Mutating a nanobody against a Mailhella type III secretion chaperone

The target is a type III secretion system chaperone from Mailhella: MSQYVPYLEALNRETGLDIQLSASGGAQLMLEGRGMLLQWLEAQAMFIVYIELGTLSGWRDEEVLRQLLSANFLLLQTEGGALSYHPAANMVGMNYAISVYGLTAEDFVRRLDAVILLAEQWQERLRRMEAEQEKLAVRAVEGGEETPSDADPYVSMQMLRI

The starting nanobody, numbered sequentially and not by an antibody scheme, is: QVQLQESGGGLVQAGGSLRLSCTTSGFDLDDMIFSWFRQAPGEEREFVGRILWDGDNTRYADSVKGRFTISRDNAKNTFYLQMNSLKTEDTAVYYCAAFHFFDPDDYWGQGTQVTVSS

The two are predicted to dock like this:
Amino acid sequence: MSQYVPYLEALNRETGLDIQLSASGGAQLMLEGRGMLLQWLEAQAMFIVYIELGTLSGWRDEEVLRQLLSANFLLLQTEGGALSYHPAANMVGMNYAISVYGLTAEDFVRRLDAVILLAEQWQERLRRMEAEQEKLAVRAVEGGEETPSDADPYVSMQMLRI
Amino acid sequence: QVQLQESGGGLVQAGGSLRLSCTTSGFDLDDMIFSWFRQAPGEEREFVGRILWDGDNTRYADSVKGRFTISRDNAKNTFYLQMNSLKTEDTAVYYCAAFHFFDPDDYWGQGTQVTVSS
């Protein structure tokens, strides 16, 4: 019996879903309009959990990315997760690694619940970051008070090309 | 191995419509994210939109929202970009891209030219 089975069974029981791992160990969900991905790593006996937070709007993206990276410092503001950006999907998200070693199936579900709540807070924070950068970009175009150095196109281009 | 091929590009008048196709082979569509990008001459490649594997989670760049729609037909291994109310600034080479969520590699098509004349 694969080590992940009790954890998926508990998750299916709590959510009413029928989550099945693909041959590669992945599963994807849509919960309340949010993308969530589970990936089982057999060798490590752990799940990688990804929760979508949103996208980059195109307004001063390098500053948003800088703020996200700054918030990752020591993983304290993410409570052990990592903020991430997938440029080919324009997807901002949070990644968590959850070892099943020493973890009950019930505690796994509780941890996912906690991660979802934190992701809701980060979705709102990302929305606020995007709104602020749009405001600053619009003021700069109108001959506003911002200097061009804060929106250096070359730096932004390099960060988005990765 | 994964292969992507765009088609459906061409010349269209402003206000017109065009549908691009991206035909895929060599992977399991259930775990893939698909995106459209475009690149105008002398400009950086720009995100246009994406669709997740379930077909319901879509996102679009503000510049195309309400005019462009991404869809998928898994039975045909094909993804579409429906472009309506086209503007001259939509002129670009359009690329489809595909990514498995936990695979560090990304896959890109060769591109198809869309030219919008006034």
């Amino acid at each position: 019996m694969s080590q992940y089975v009790p954890y998926l069974e508990a998750l299916n029981r709590e959510t009413g879903l029928d989550i099945q791992l693909s041959a590669s160990g992945g599963a994807q969900l849509m919960l309340e309009g949010r993308g969530m991905l589970l990936q089982w790593l057999e060798a490590q006996a752990m799940f990688i959990v990804y929760i979508e937070l949103g996208t980059l709007s195109g307004w001063r993206d390098e500053e948003v990315l800088r703020q996200l990276l700054s918030a990752n410092f020591l993983l304290l503001q993410t409570e052990g997760g990592a903020l991430s950006y997938h440029p080919a999907a324009n997807m901002v998200g949070m990644n968590y690694a959850i070892s099943v070693y020493g973890l009950t199936a019930e505690d796994f579900v509780r941890r996912l619940d906690a991660v979802i709540l934190l992701a809701e807070q980060w979705q709102e924070r990302l929305r606020r970051m995007e709104a602020e950068q749009e405001k600053l970009a619009v003021r700069a175009v109108e001959g506003g008070e911002e200097t061009p150095s804060d929106a250096d196109p070359y730096v932004s281009m390099q960060m988005l090309r990765i | 191995q994964v292969q992507l091929q765009e088609s459906g590009g061409g010349l269209v008048q402003a206000g017109g419509s065009l549908r691009l196709s991206c035909t895929t082979s060599g992977f399991d569509l259930d775990d893939m994210i698909f995106s459209w990008f475009r690149q105008a001459p002398g400009e950086e490649r720009e995100f246009v939109g994406r669709i997740l594997w379930d077909g319901d989670n879509t996102r679009y760049a503000d510049s195309v929202k309400g005019r462009f729609t991404i869809s998928r037909d898994n039975a045909k291994n094909t993804f579409y970009l429906q472009m309506n109310s086209l503007k001259t600034e939509d002129t670009a080479v359009y690329y489809c891209a595909a990514f498995h969520f936990f695979d560090p590699d990304d896959y890109w098509g060769q591109g198809t030219q869309v030219t919008v004349s006034s």

All structures and binding effects here are computed, not measured, and may be mistaken.

Round 1. D28T changes a CDR1 aspartate of the binder that makes no consistent contact with the target. Predicted target engagement is comparable to the baseline, which remains the starting design. The threonine finds no partner either, which probably explains the indifference.

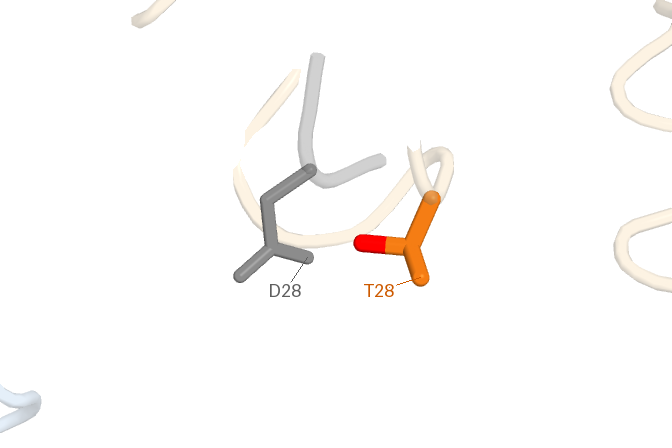
D28T, with the old binder overlaid on the new pose, the old side chain gray and the new one orange; target residues, blue in other close-ups, are too distant to draw. Throughout, dashed lines are the polar contacts of just the one model drawn; the text follows the consensus of the predictions, so the two can differ.

Round 2. D30N removes the charge from a CDR1 residue that grazes target Q28. For binding to the target, the mutation is predicted to be neutral, and it is not kept. The asparagine brushes target S22 instead, so neither side chain seems to contribute much.

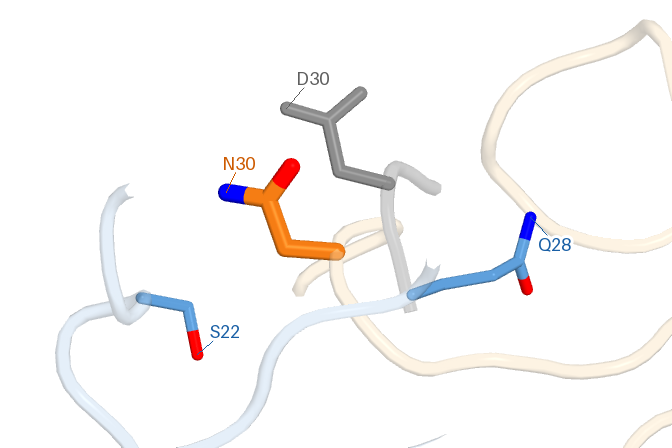
D30N beside target S22 and Q28.

Round 3. D54S shortens a CDR2 residue that just reaches target M30. The substitution leaves predicted affinity about the same, and the baseline stands. Serine has no lasting contact, suggesting that the touch on target M30 is dispensable.

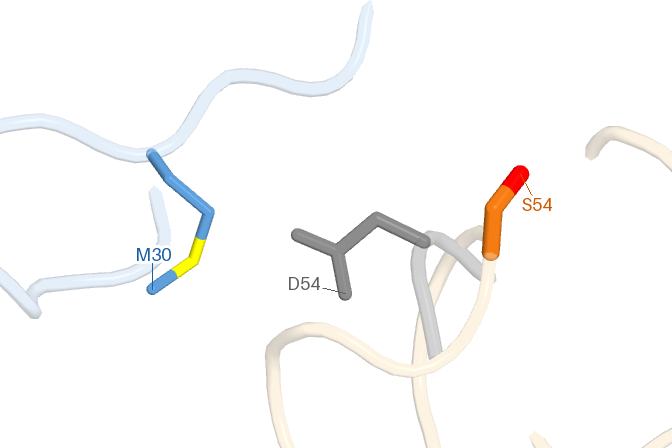
D54S with target M30.

Round 4. R50F replaces a CDR2 arginine that forms a salt bridge with target E52, hydrogen-bonds to the backbone of target A89 and lies against A89 and M91. Modelled engagement falls far below the baseline, so the arginine stays. The mutant cannot be placed reliably on the target. Phenylalanine offers neither a charge nor a hydrogen-bond donor, and I infer that an anchor has been lost.

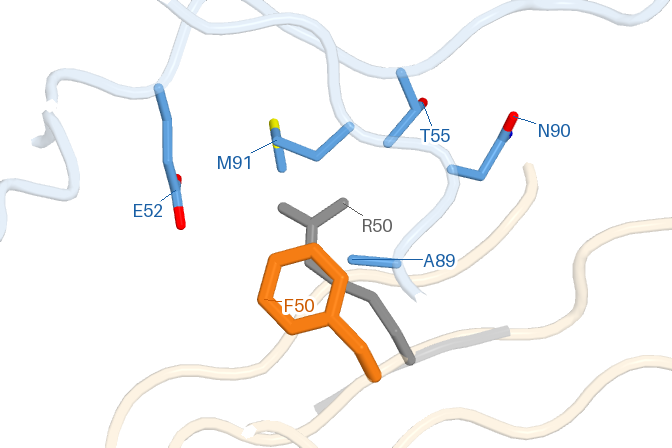
R50F among target E52, T55, A89, N90 and M91.

Round 5. L52W and D54K in CDR2 come together with F99L in CDR3. Beforehand, binder L52 skims target E52 and M91, binder D54 skims target M30, and binder F99 rests on target H86 and A88. For predicted binding, the combination is beneficial, and it becomes the baseline. The tryptophan spreads across target Q28, G35, M36, Y50 and M91, the lysine grazes target Q28, and the leucine retains target H86. A broad ring covering surface that leucine cannot reach is the likeliest explanation, although this round cannot apportion the credit.

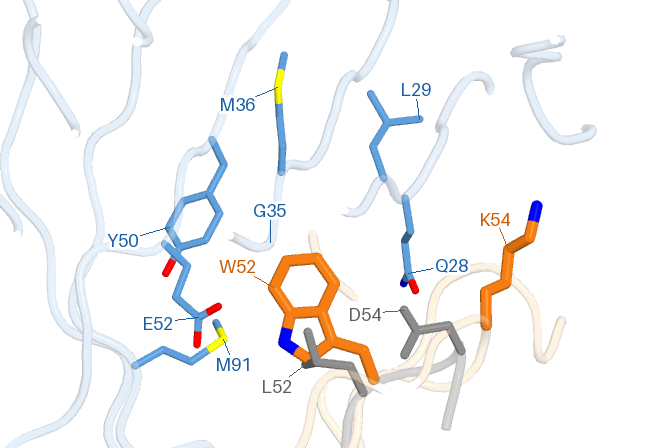
L52W and D54K with target residues including Q28, G35, M36, Y50 and M91.

Round 6. D31L replaces a CDR1 aspartate that hydrogen-bonds to target S22 and S24. The substitution enhances predicted affinity and is carried forward. Leucine makes only glancing contact with target S24, L37 and Q39. Elsewhere, binder R59 gains a hydrogen bond to the backbone of target G33, and binder F102 leaves target I48. Removing a charge near a hydrophobic patch may help, but the contacts do not clearly explain the gain.

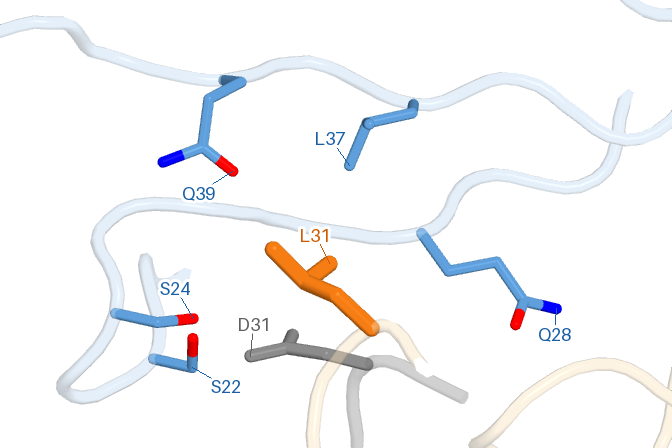
D31L near target S22, S24, Q28, L37 and Q39.

Round 7. I33V trims one carbon from a CDR1 residue that leans on target M91. For binding, the mutation is computed to be neutral, and the baseline keeps isoleucine. Valine lightly touches target A89 and M91, so a little less bulk appears tolerable.

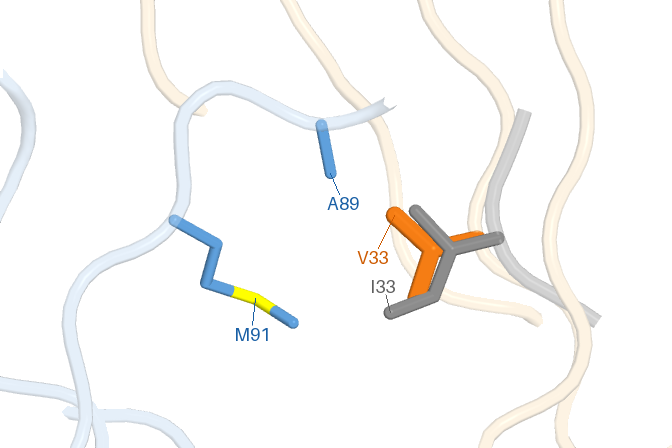
I33V next to target A89 and M91.

Round 8. I33V returns, now with R59K in CDR2 and F101L in CDR3. In the baseline, the isoleucine meets target M91, the arginine bonds to the backbone of target G33 and pairs with target E52, and the phenylalanine covers target L37, Y50 and M91. Predicted engagement is greatly reduced, and the set is dropped. Valine again makes light contact, lysine lies against target T55 with neither of the arginine's polar interactions, and leucine keeps only target L37. Binder F102 regains target I48. Since I33V alone is neutral, suspicion falls on the other two mutations or on the combination.

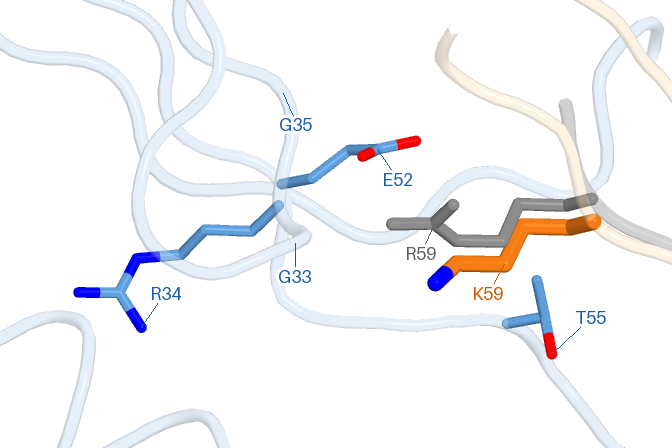
R59K with target G33, R34, G35, E52 and T55.

Round 9. F101L alone removes the ring that sits against target L37, Y50 and M91. For binding to the target, it is predicted to be detrimental, and phenylalanine stays. Leucine reaches only target L37, so lost hydrophobic and aromatic packing is the probable cost. The drop is smaller than in round 8, suggesting that R59K adds to the damage there, though it is not tested alone.

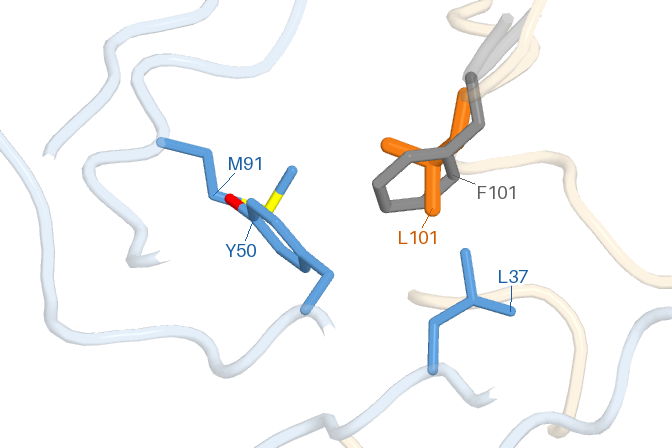
F101L against target L37, Y50 and M91.

Round 10. S35I replaces a small CDR1 residue that hydrogen-bonds to the backbone of target A88. The substitution sharply reduces predicted affinity and is discarded. Isoleucine presses on target A88 and A89 without that bond. Binder W53 and K54 lose contact with target Q28, and the former with target L37 too, while binder D28 and L31 pick up contacts around target S22, S24 and G26. The branched side chain probably crowds the target loop and disturbs the fit further away.

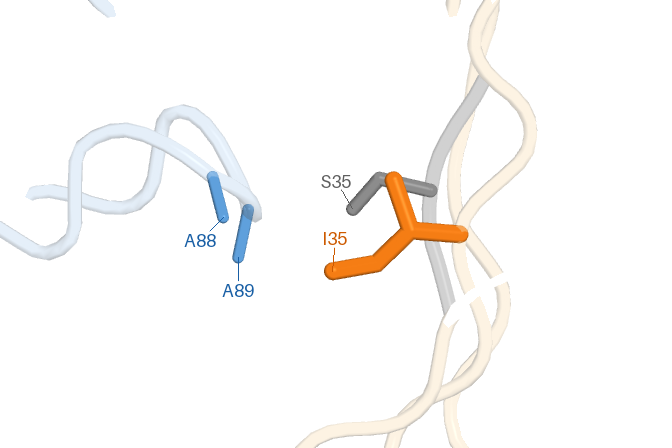
S35I beside target A88 and A89.

Round 11. R50V puts a short hydrophobic residue in place of the arginine that engages target E52, A89 and M91. Computed engagement is far weaker than the baseline, which is retained. Valine touches only target A89, and binder R59 loses its bond to target G33, among other rearrangements. With both a large and a small nonpolar replacement faring badly, the arginine's charge and hydrogen bonding look important.

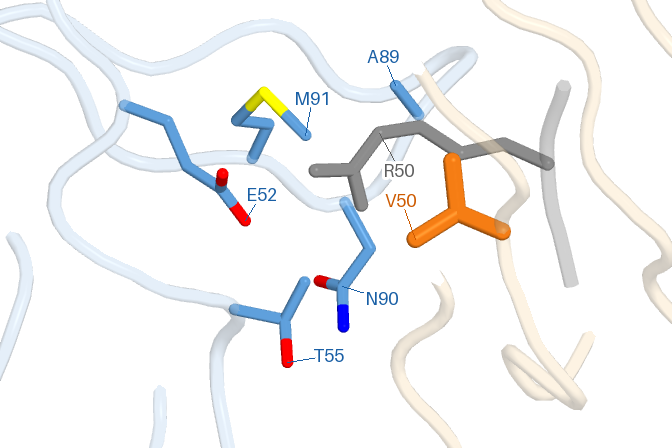
R50V among target E52, T55, A89, N90 and M91.

Round 12. W52K exchanges the ring lying across target Q28, G35, M36, Y50, E52 and M91 for a flexible cation. For predicted binding, this is strongly detrimental, and tryptophan stays. Lysine forms a salt bridge with target E52 and touches target M91, but the pose shifts. Binder S35 and F37 lose their hold on target A88, and binder F47 leaves target N90. An added ion pair apparently cannot replace the broad packing that helps seat the binder.

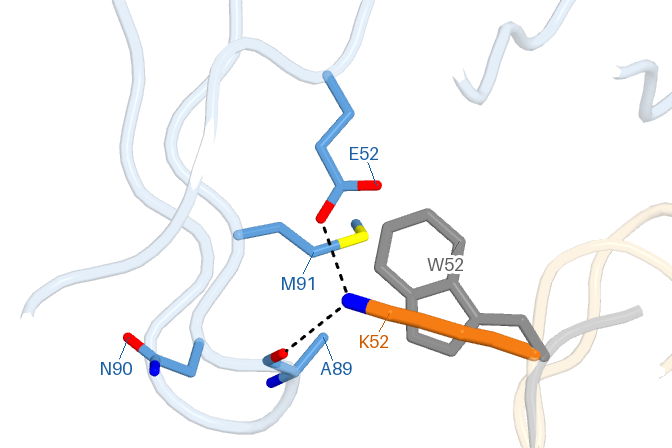
W52K with target E52, A89, N90 and M91, the old binder overlaid on the new pose.

Round 13. G55L adds a side chain at a CDR2 position with no persistent target contact. The substitution enhances modelled affinity and joins the baseline. Leucine settles along the target strand at Q28, L29 and M30, plausibly burying additional surface. Target Q28 also gains hydrogen bonds from binder W52 and the backbone of binder D30, plus contact with binder F101. Binder W52 and W53 give up some packing, so the benefit may partly reflect this wider adjustment.

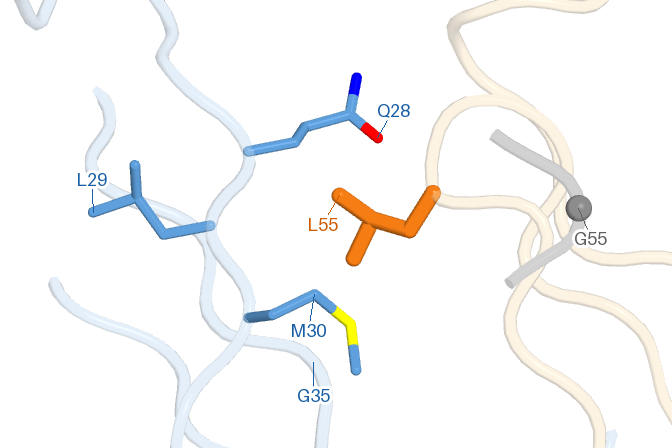
G55L with target Q28, L29, M30 and G35, the old binder overlaid on the new pose.

Round 14. L99F restores the original CDR3 residue where leucine rests on target H86. Predicted engagement is comparable to the baseline, so leucine remains. Phenylalanine adds contact with target A89 and M91, and binder R59 no longer sits near the like charge of target R34, yet neither change yields a clear gain. This suggests that the benefit in round 5 comes from CDR2, although the background now differs.

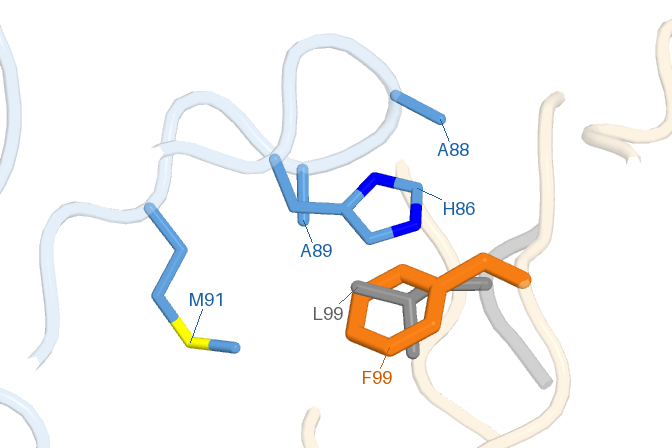
L99F near target H86, A88, A89 and M91.

Round 15. F101Q puts an amide in place of the CDR3 ring, which now lies against target Q28. For binding, the mutation is expected to be detrimental, and it is not kept. Glutamine hydrogen-bonds to target Q39, and binder D28 gains bonds to target S22 and S24. However, binder D30 loses its backbone bond to target Q28, and binder R50 loses its bond to target A89 and its contact with target M91. As in round 9, the ring seems to supply packing that a smaller side chain cannot.

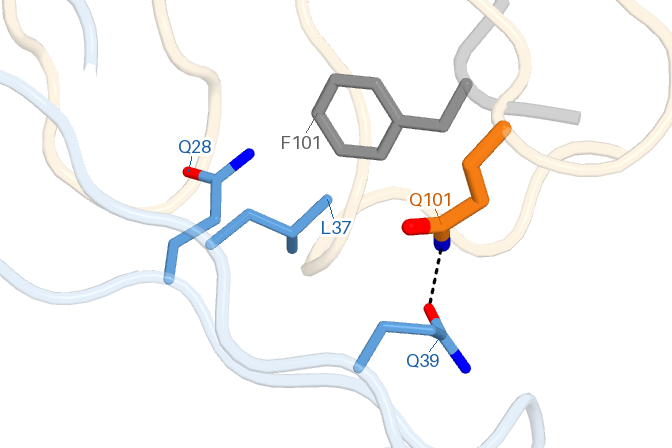
F101Q with target Q28, L37 and Q39.

The best design is that of round 13, carrying D31L, L52W, D54K, G55L and F99L. It is predicted to bind far better than the start, with a confidently modelled interface, and its sequence is: QVQLQESGGGLVQAGGSLRLSCTTSGFDLDLMIFSWFRQAPGEEREFVGRIWWKLDNTRYADSVKGRFTISRDNAKNTFYLQMNSLKTEDTAVYYCAALHFFDPDDYWGQGTQVTVSS

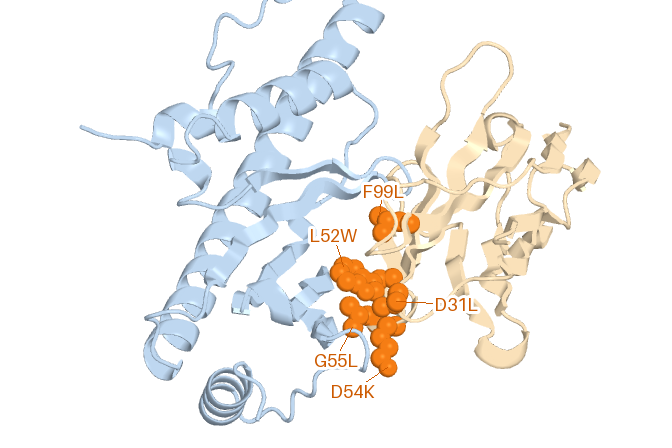
The final complex, with the target pale blue, the binder pale orange and the side chains that differ from the start shown as orange spheres.

For this target, the predictions favor a few precise polar anchors surrounded by hydrophobic packing. They favor arginine at binder position 50, and probably at 59, to pair with target E52 and bond to nearby backbone. They also favor a small hydrogen-bonding serine at binder position 35, facing target A88. On the target's strands, the preferred binder residues are tryptophan at 52 over target G35, M36 and Y50, leucine at 55 along target Q28 to M30, and phenylalanine at 101. Leucine is preferred to aspartate at binder position 31, for less clear reasons.

Binder positions 28, 30, 33 and 99 tolerate the modest changes tried. The predictions argue against nonpolar replacements at 35 or 50, lysine at 52, and loss of the ring at 101. New hydrogen bonds from binder D28 to target S22 or S24 are no sign of progress, since here they appear only in designs predicted to bind less well.